Designing a minibinder against FlgN

How does one helix cover a long surface where oily side chains lie among charged ones? It must bury the former while offering the latter a partner or access to water. That is the problem posed by this site on the flagellar protein FlgN, from a Bacillota bacterium.

The target sequence: MATAKLARLVDIYQQELDRFCRMRALAAEQAQCVAASNFTVLNRILERRQDLAEEIGGLSQQAQAVAQQLAADLGLPETNVSNLRQKLPEAAVAPLEQVLAQLGQVAEAIQEIDKESEAELRRAMQGLRGEMSNVQRGQTAMRAYKNAPQPNAARFLDEKK

The starting binder, of 83 residues: MDELEELFEKAEEAKKELDKLVKKYIDGRFGDDDDDDDDKEKRRKLLVKIIKHRDKYMRLKIEVIMILKMEPEDVEEEEEEED

The two are predicted to dock like this:
Amino acid sequence: MATAKLARLVDIYQQELDRFCRMRALAAEQAQCVAASNFTVLNRILERRQDLAEEIGGLSQQAQAVAQQLAADLGLPETNVSNLRQKLPEAAVAPLEQVLAQLGQVAEAIQEIDKESEAELRRAMQGLRGEMSNVQRGQTAMRAYKNAPQPNAARFLDEKK
Amino acid sequence: MDELEELFEKAEEAKKELDKLVKKYIDGRFGDDDDDDDDKEKRRKLLVKIIKHRDKYMRLKIEVIMILKMEPEDVEEEEEEED
Repeated sequence: MATAKLARLVDIYQQELDRFCRMRALAAEQAQCVAASNFTVLNRILERRQDLAEEIGGLSQQAQAVAQQLAADLGLPETNVSNLRQKLPEAAVAPLEQVLAQLGQVAEAIQEIDKESEAELRRAMQGLRGEMSNVQRGQTAMRAYKNAPQPNAARFLDEKK
Repeated sequence: MDELEELFEKAEEAKKELDKLVKKYIDGRFGDDDDDDDDKEKRRKLLVKIIKHRDKYMRLKIEVIMILKMEPEDVEEEEEEED
């Protein structure tokens, strides 16, 4: 009874791990798209990642439900590896410990890849904001110059030295 | 209300939320990251949350970038009713 719920919990986490592995592959594709400024493909990748995140959320809810039932069956306040070891042999708990470790490792890998992609995309956005500000500054100066009755309008030049 | 300015504000808010989560994750790594199984599970759940929030921020940034690269006439053509 507890062994069956533990096996079911591990199976749900294995399904979650599959989705995280797919998201890691998408994170690598995303990094390539950011480097190539391919924003149309980047948007499609983010849509696929959103779909995977929804699947992960659903699987996490299923895992939480099974974990709560398992904790109740064993008289535990919550289901974690430390608590399960108090009631079950280490061999029975080891598959859960392994899949949770794998989930953490893959999630960490995704975070590291995405952190670099985000930083690169931020630099691209900052460059565009700088270009827009320069255009607006030029337009403002031209507008002010045009509204001032100055006969020497042609003498407005850059003053680099 | 300029729609581009609203997007910048949304992106700034999303970045602030993302930064809070990242700081929480980093602060947890200075703690005892390998002496408690509950901490490992909480850290994993925090990483999942970071992934989701960064995707939201990235989507907003891409939207801003695509608008900044658009010609104003392309946007106005879809709403033009002039003869």

All structures and outcomes here are computed predictions about the interface, not measurements. Each design is made from, and compared with, the best so far, called the incumbent. Substitutions are always in the binder.

1. Does D38H/R59M reduce the binder's predicted hold on the target? No, the modelled hold is about the same. H38 replaces a repulsion from target E78 with a hydrogen bond, but loses contact with N80. M59 still lies against target L46 but gives up arginine's hydrogen bonds to that residue's backbone and to Q50. Gains and losses may cancel, and the starting design stays.

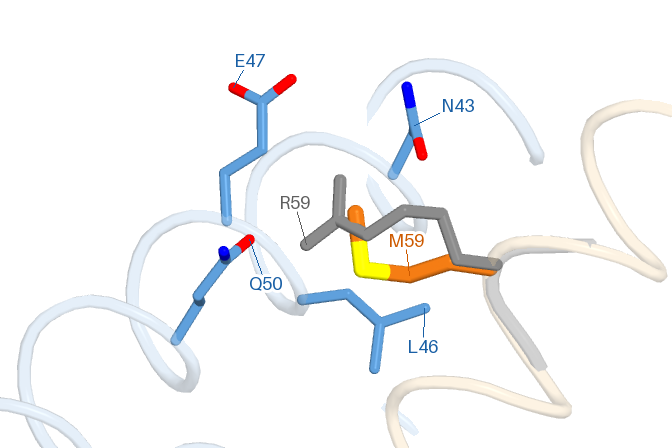
R59M near target L46 and Q50, with the old side chain gray, the new one orange and target residues blue. Throughout, dashed lines are the polar contacts of just the one model drawn; the discussion ignores those that don't recur across predictions.

2. Does F8L/D55G retain less predicted affinity than the incumbent? Yes, it is expected to retain less. L8 loses phenylalanine's contact with target R129. Glycine at 55 escapes the like charge of target D114, but forfeits a salt bridge with R49 and most of the packing on L46. Glycine also tends to destabilize helices, making it the likelier culprit. The pair is dropped.

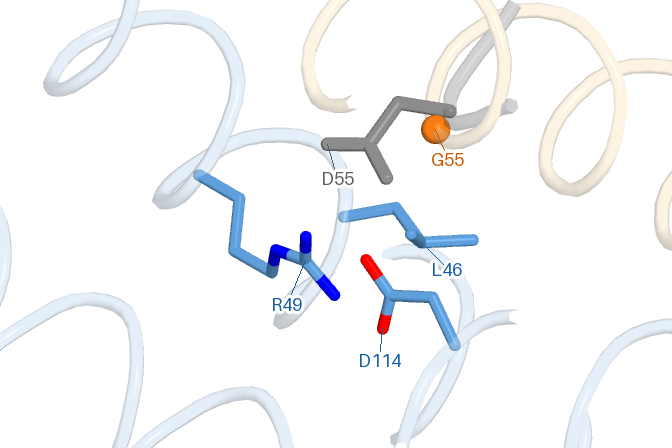
D55G beside target L46, R49 and D114.

3. Does F8L/D37L lose or gain predicted affinity? It gains in the model. L8 again makes no steady contact. At the start of the second helix, D37 had touched target V81 and hydrogen-bonded to S82; L37 instead nestles against T79 and L100. The pose shifts, bringing binder K40 onto target L100 and binder E41 into a hydrogen bond with S60. Burying leucine plausibly drives the gain, and this pair becomes the incumbent.

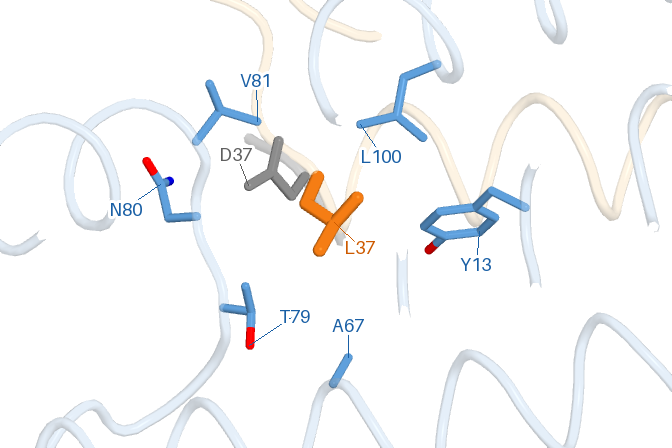
D37L near target T79, V81 and L100, with the old binder laid onto the new pose.

4. Does R54W/Y57E at least match the incumbent's predicted binding? No, it is computed to fall far short. In the middle of the second helix, R54 had formed a salt bridge with target E118 and a hydrogen bond with Q111. Tryptophan packs broadly but supplies neither, while E57 puts a negative charge beside E118, where tyrosine had rested. Both probably suit this acidic patch poorly, and neither is kept.

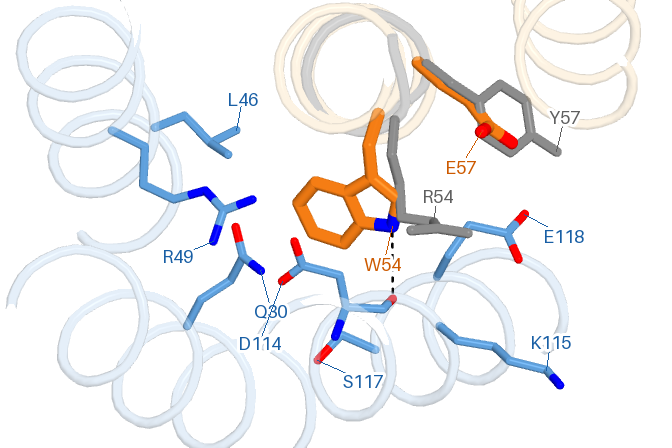
R54W/Y57E among target D114, K115, S117 and E118.

5. True or false: K15T/D34Y weakens predicted binding. True, the modelled binder holds less well. K15, on the first helix, had its own salt bridge with target E118, despite nearby R122. Short, neutral threonine hardly reaches E118, and Y34 in the loop only grazes target G104. The pose also shifts, so the lost charge pair may be only part of the reason. The incumbent stays.

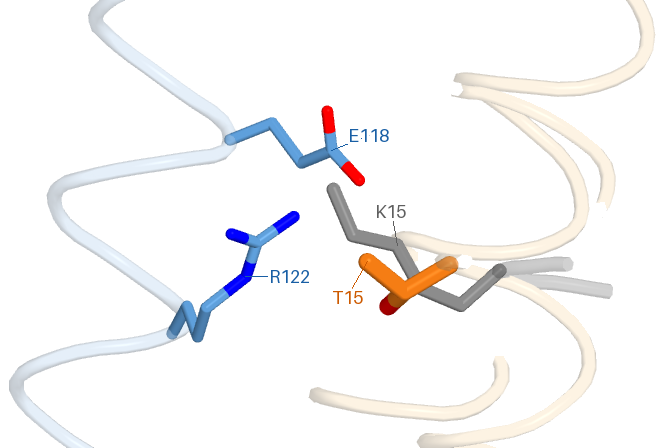
K15T opposite target E118 and R122.

6. What is the likely effect of K69I/E79Q? Likely no real change in predicted binding. Isoleucine rests on target L128 much as lysine's carbon chain did, although binder L68 loses that contact. Position 79 has no steady partner in either form. Neither substitution is carried forward.

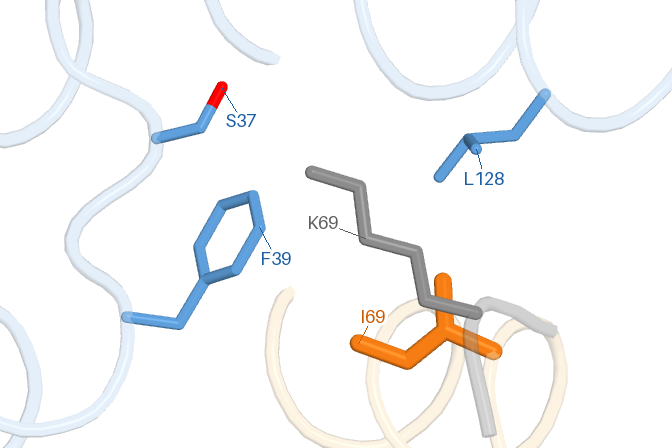
K69I near target F39 and L128.

7. Does D34P/K69I loosen the predicted grip? No, the computed grip is essentially unaffected. Loop position 34 stays clear of the target, and I69 now only brushes target F39 and L128. Extra hydrophobicity at this edge seems to buy little, so the incumbent remains.

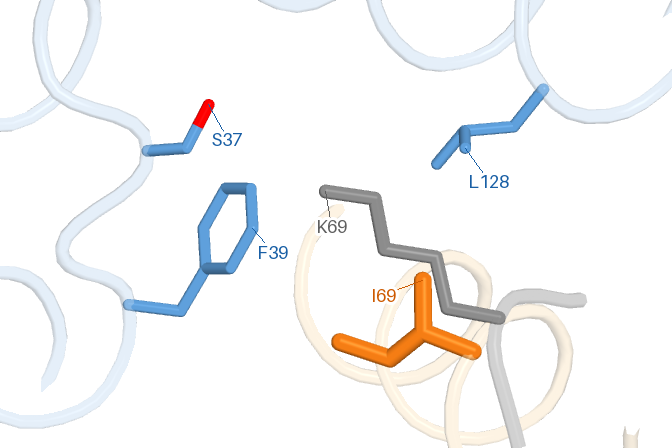
K69I with target S37, F39 and L128.

8. Does K15W/L37V keep less predicted affinity than the incumbent? Yes, the model gives it less. Tryptophan surrenders the salt bridge with target E118 and scarcely touches it or R122. V37 leaves target L100 but meets Y13, N80 and L96, and makes a backbone hydrogen bond with T79. Both designs that remove K15 fare worse, which suggests its charge matters, though neither isolates it. The pair is discarded.

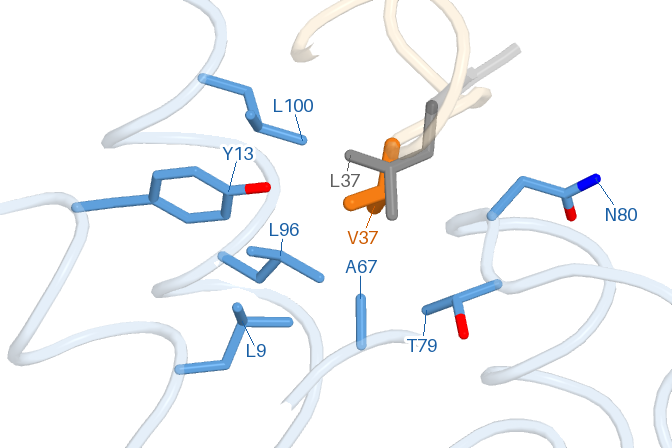
L37V among target Y13, T79, L96 and L100.

9. Is predicted affinity lost or gained with D36S/P72I? The model shows a gain. Serine removes a loop charge that sat near target E78. Farther along the second helix, P72 had no steady contact, whereas I72 packs against target E131 and M132, and binder E71 joins it on M132. Less repulsion, added burial and a more regular helix could each contribute. This is the new incumbent.

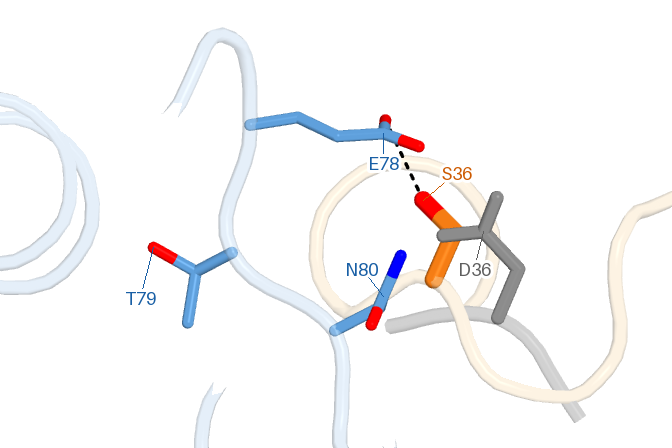
D36S beside target E78, T79 and N80.

10. Is D38N/M66E predicted to be at least as good as the incumbent? Yes, it is expected to roughly match it. Residue 38 only skims target E78 and T79 in either form, and E66 grazes F39, where methionine had no steady contact. The salt bridge to target E118 passes from binder K15 to K61, perhaps an even trade. The incumbent stands.

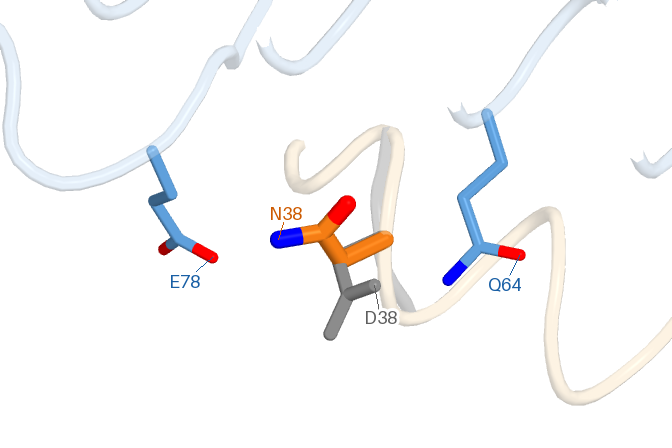
D38N near target Q64 and E78.

11. True or false: M1F/E71Q lowers predicted binding. False, the modelled binding is about as good. The first residue finds no steady partner, and Q71 lies on target M132 as glutamate did, suggesting that this contact needs no charge. Neither is adopted.

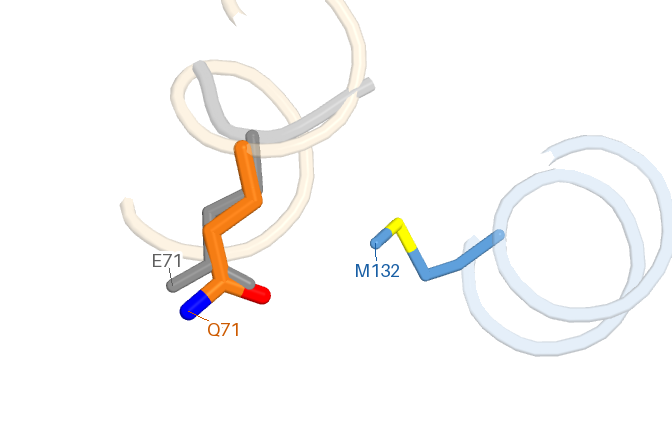
E71Q against target M132.

12. What should we expect from D33G/R54A? Likely a large loss in predicted binding. G33 removes a repulsion from target E78, but binder D35 loses its contacts with N80, V81 and S82. Alanine abandons everything R54 did with target Q111, D114, K115 and E118. Two very different replacements of R54 now accompany large losses, pointing to the arginine, although the disturbed loop may share the blame. The pair is dropped.

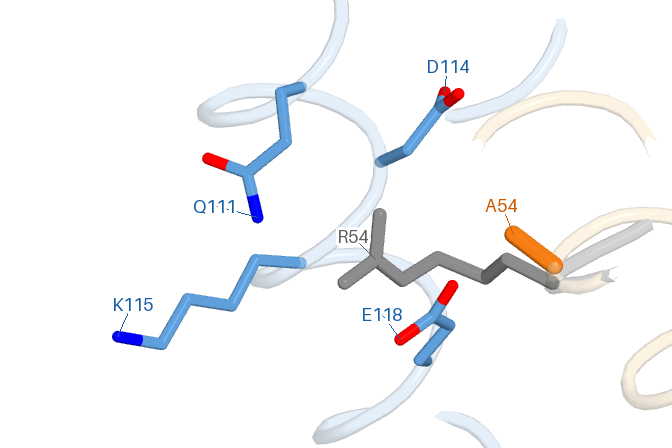
R54A facing target Q111, D114, K115 and E118.

13. Does L8Q/E78D reduce the predicted hold? No, it stays about level in the model. L8, which touches target R129 in this incumbent, gives way to a glutamine that barely does. Binder residue 78 loses a faint contact with target Q139. Both positions appear peripheral, and the incumbent is retained.

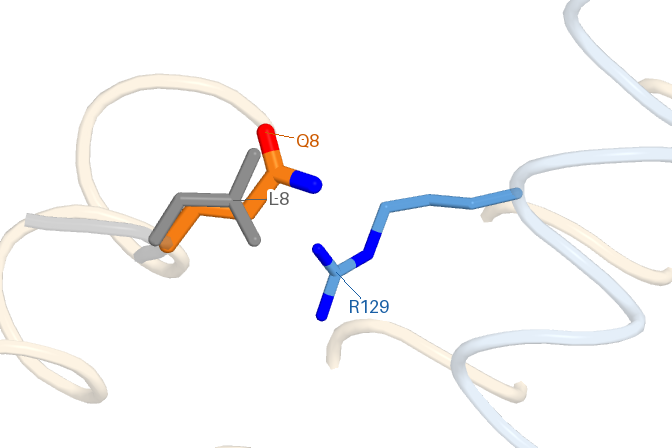
L8Q near target R129.

14. Does E41N/M58I retain less predicted affinity? No, it is computed to retain about the same. N41 sheds both a repulsion from target E16 and a hydrogen bond to S60. I58 exchanges methionine's contacts with target Q30 and S117 for L46, while keeping E118 and L121. These look like balanced trades, and neither is kept.

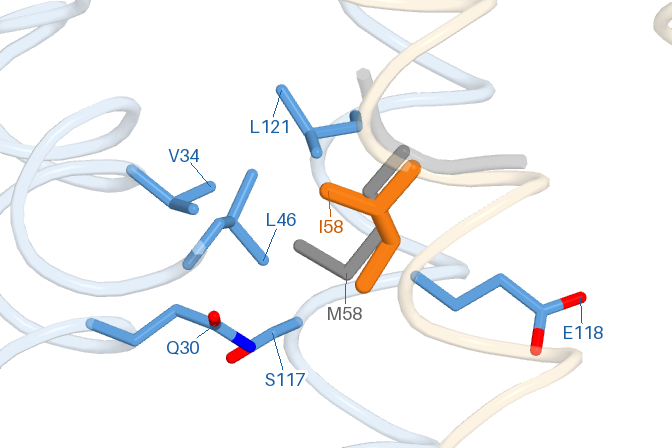
M58I among target Q30, L46, S117, E118 and L121.

15. Does K45D/E76G lose or gain predicted affinity? Neither, according to the model. Despite the reversed charge, D45 keeps the hydrogen bond to target Q64 and adds one to S60. G76 removes a like charge near target E131, while binder L37 loses contact with N80. The contacts do not explain why the apparent gains bring no benefit. The incumbent stays.

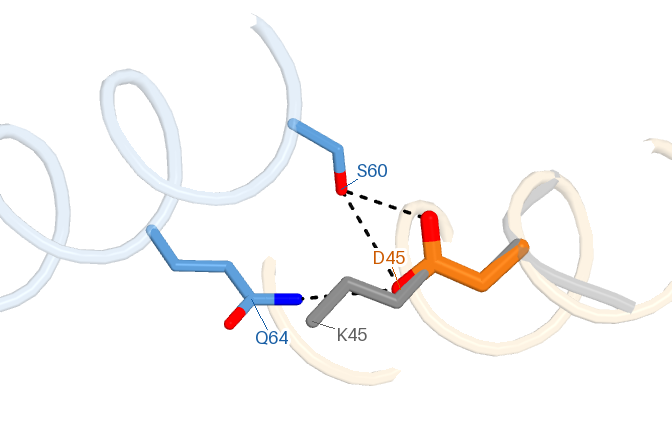
K45D beside target S60 and Q64.

The best design overall is the ninth, which carries F8L/D36S/D37L/P72I. It is predicted to bind better than the start, with a confidently modelled interface.

Its sequence: MDELEELLEKAEEAKKELDKLVKKYIDGRFGDDDDSLDDKEKRRKLLVKIIKHRDKYMRLKIEVIMILKMEIEDVEEEEEEED

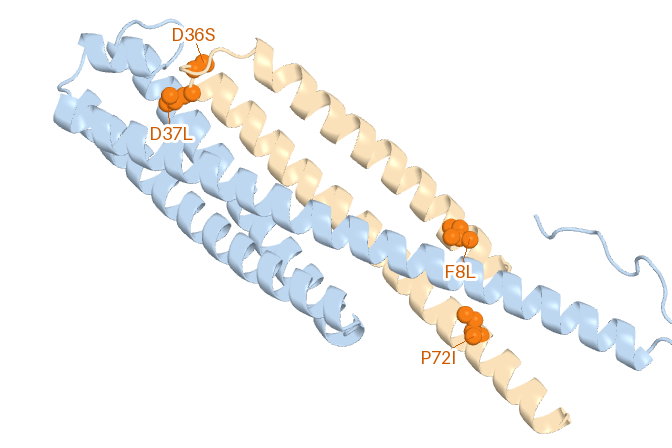
The final complex, with the target pale blue, the binder pale orange and the side chains that differ from the start as orange spheres.

What, then, does this target want? The predictions favor a long second helix with hydrophobic contacts toward both ends: leucine at binder position 37 against target L96 and L100, and isoleucine at 72 against M132. Between them, binder L47, V48, I51, M58, I62, I65 and L68 form a nonpolar stripe over target residues including F20, F39, I110, L121, M125 and L128, though only position 58 was varied.

Among charged residues, the predictions most strongly favor binder R54 facing target E118, with K15 supporting it and D55 paired with target R49. A neutral residue at binder position 36 appears to suit the neighborhood of target E78, while positions 1, 8, 69 and 79 seem tolerant. They argue against replacing R54 or K15 with uncharged residues, adding an acid beside target E118, or putting glycine at 55. Since every design pairs two substitutions, each of these assignments remains an inference.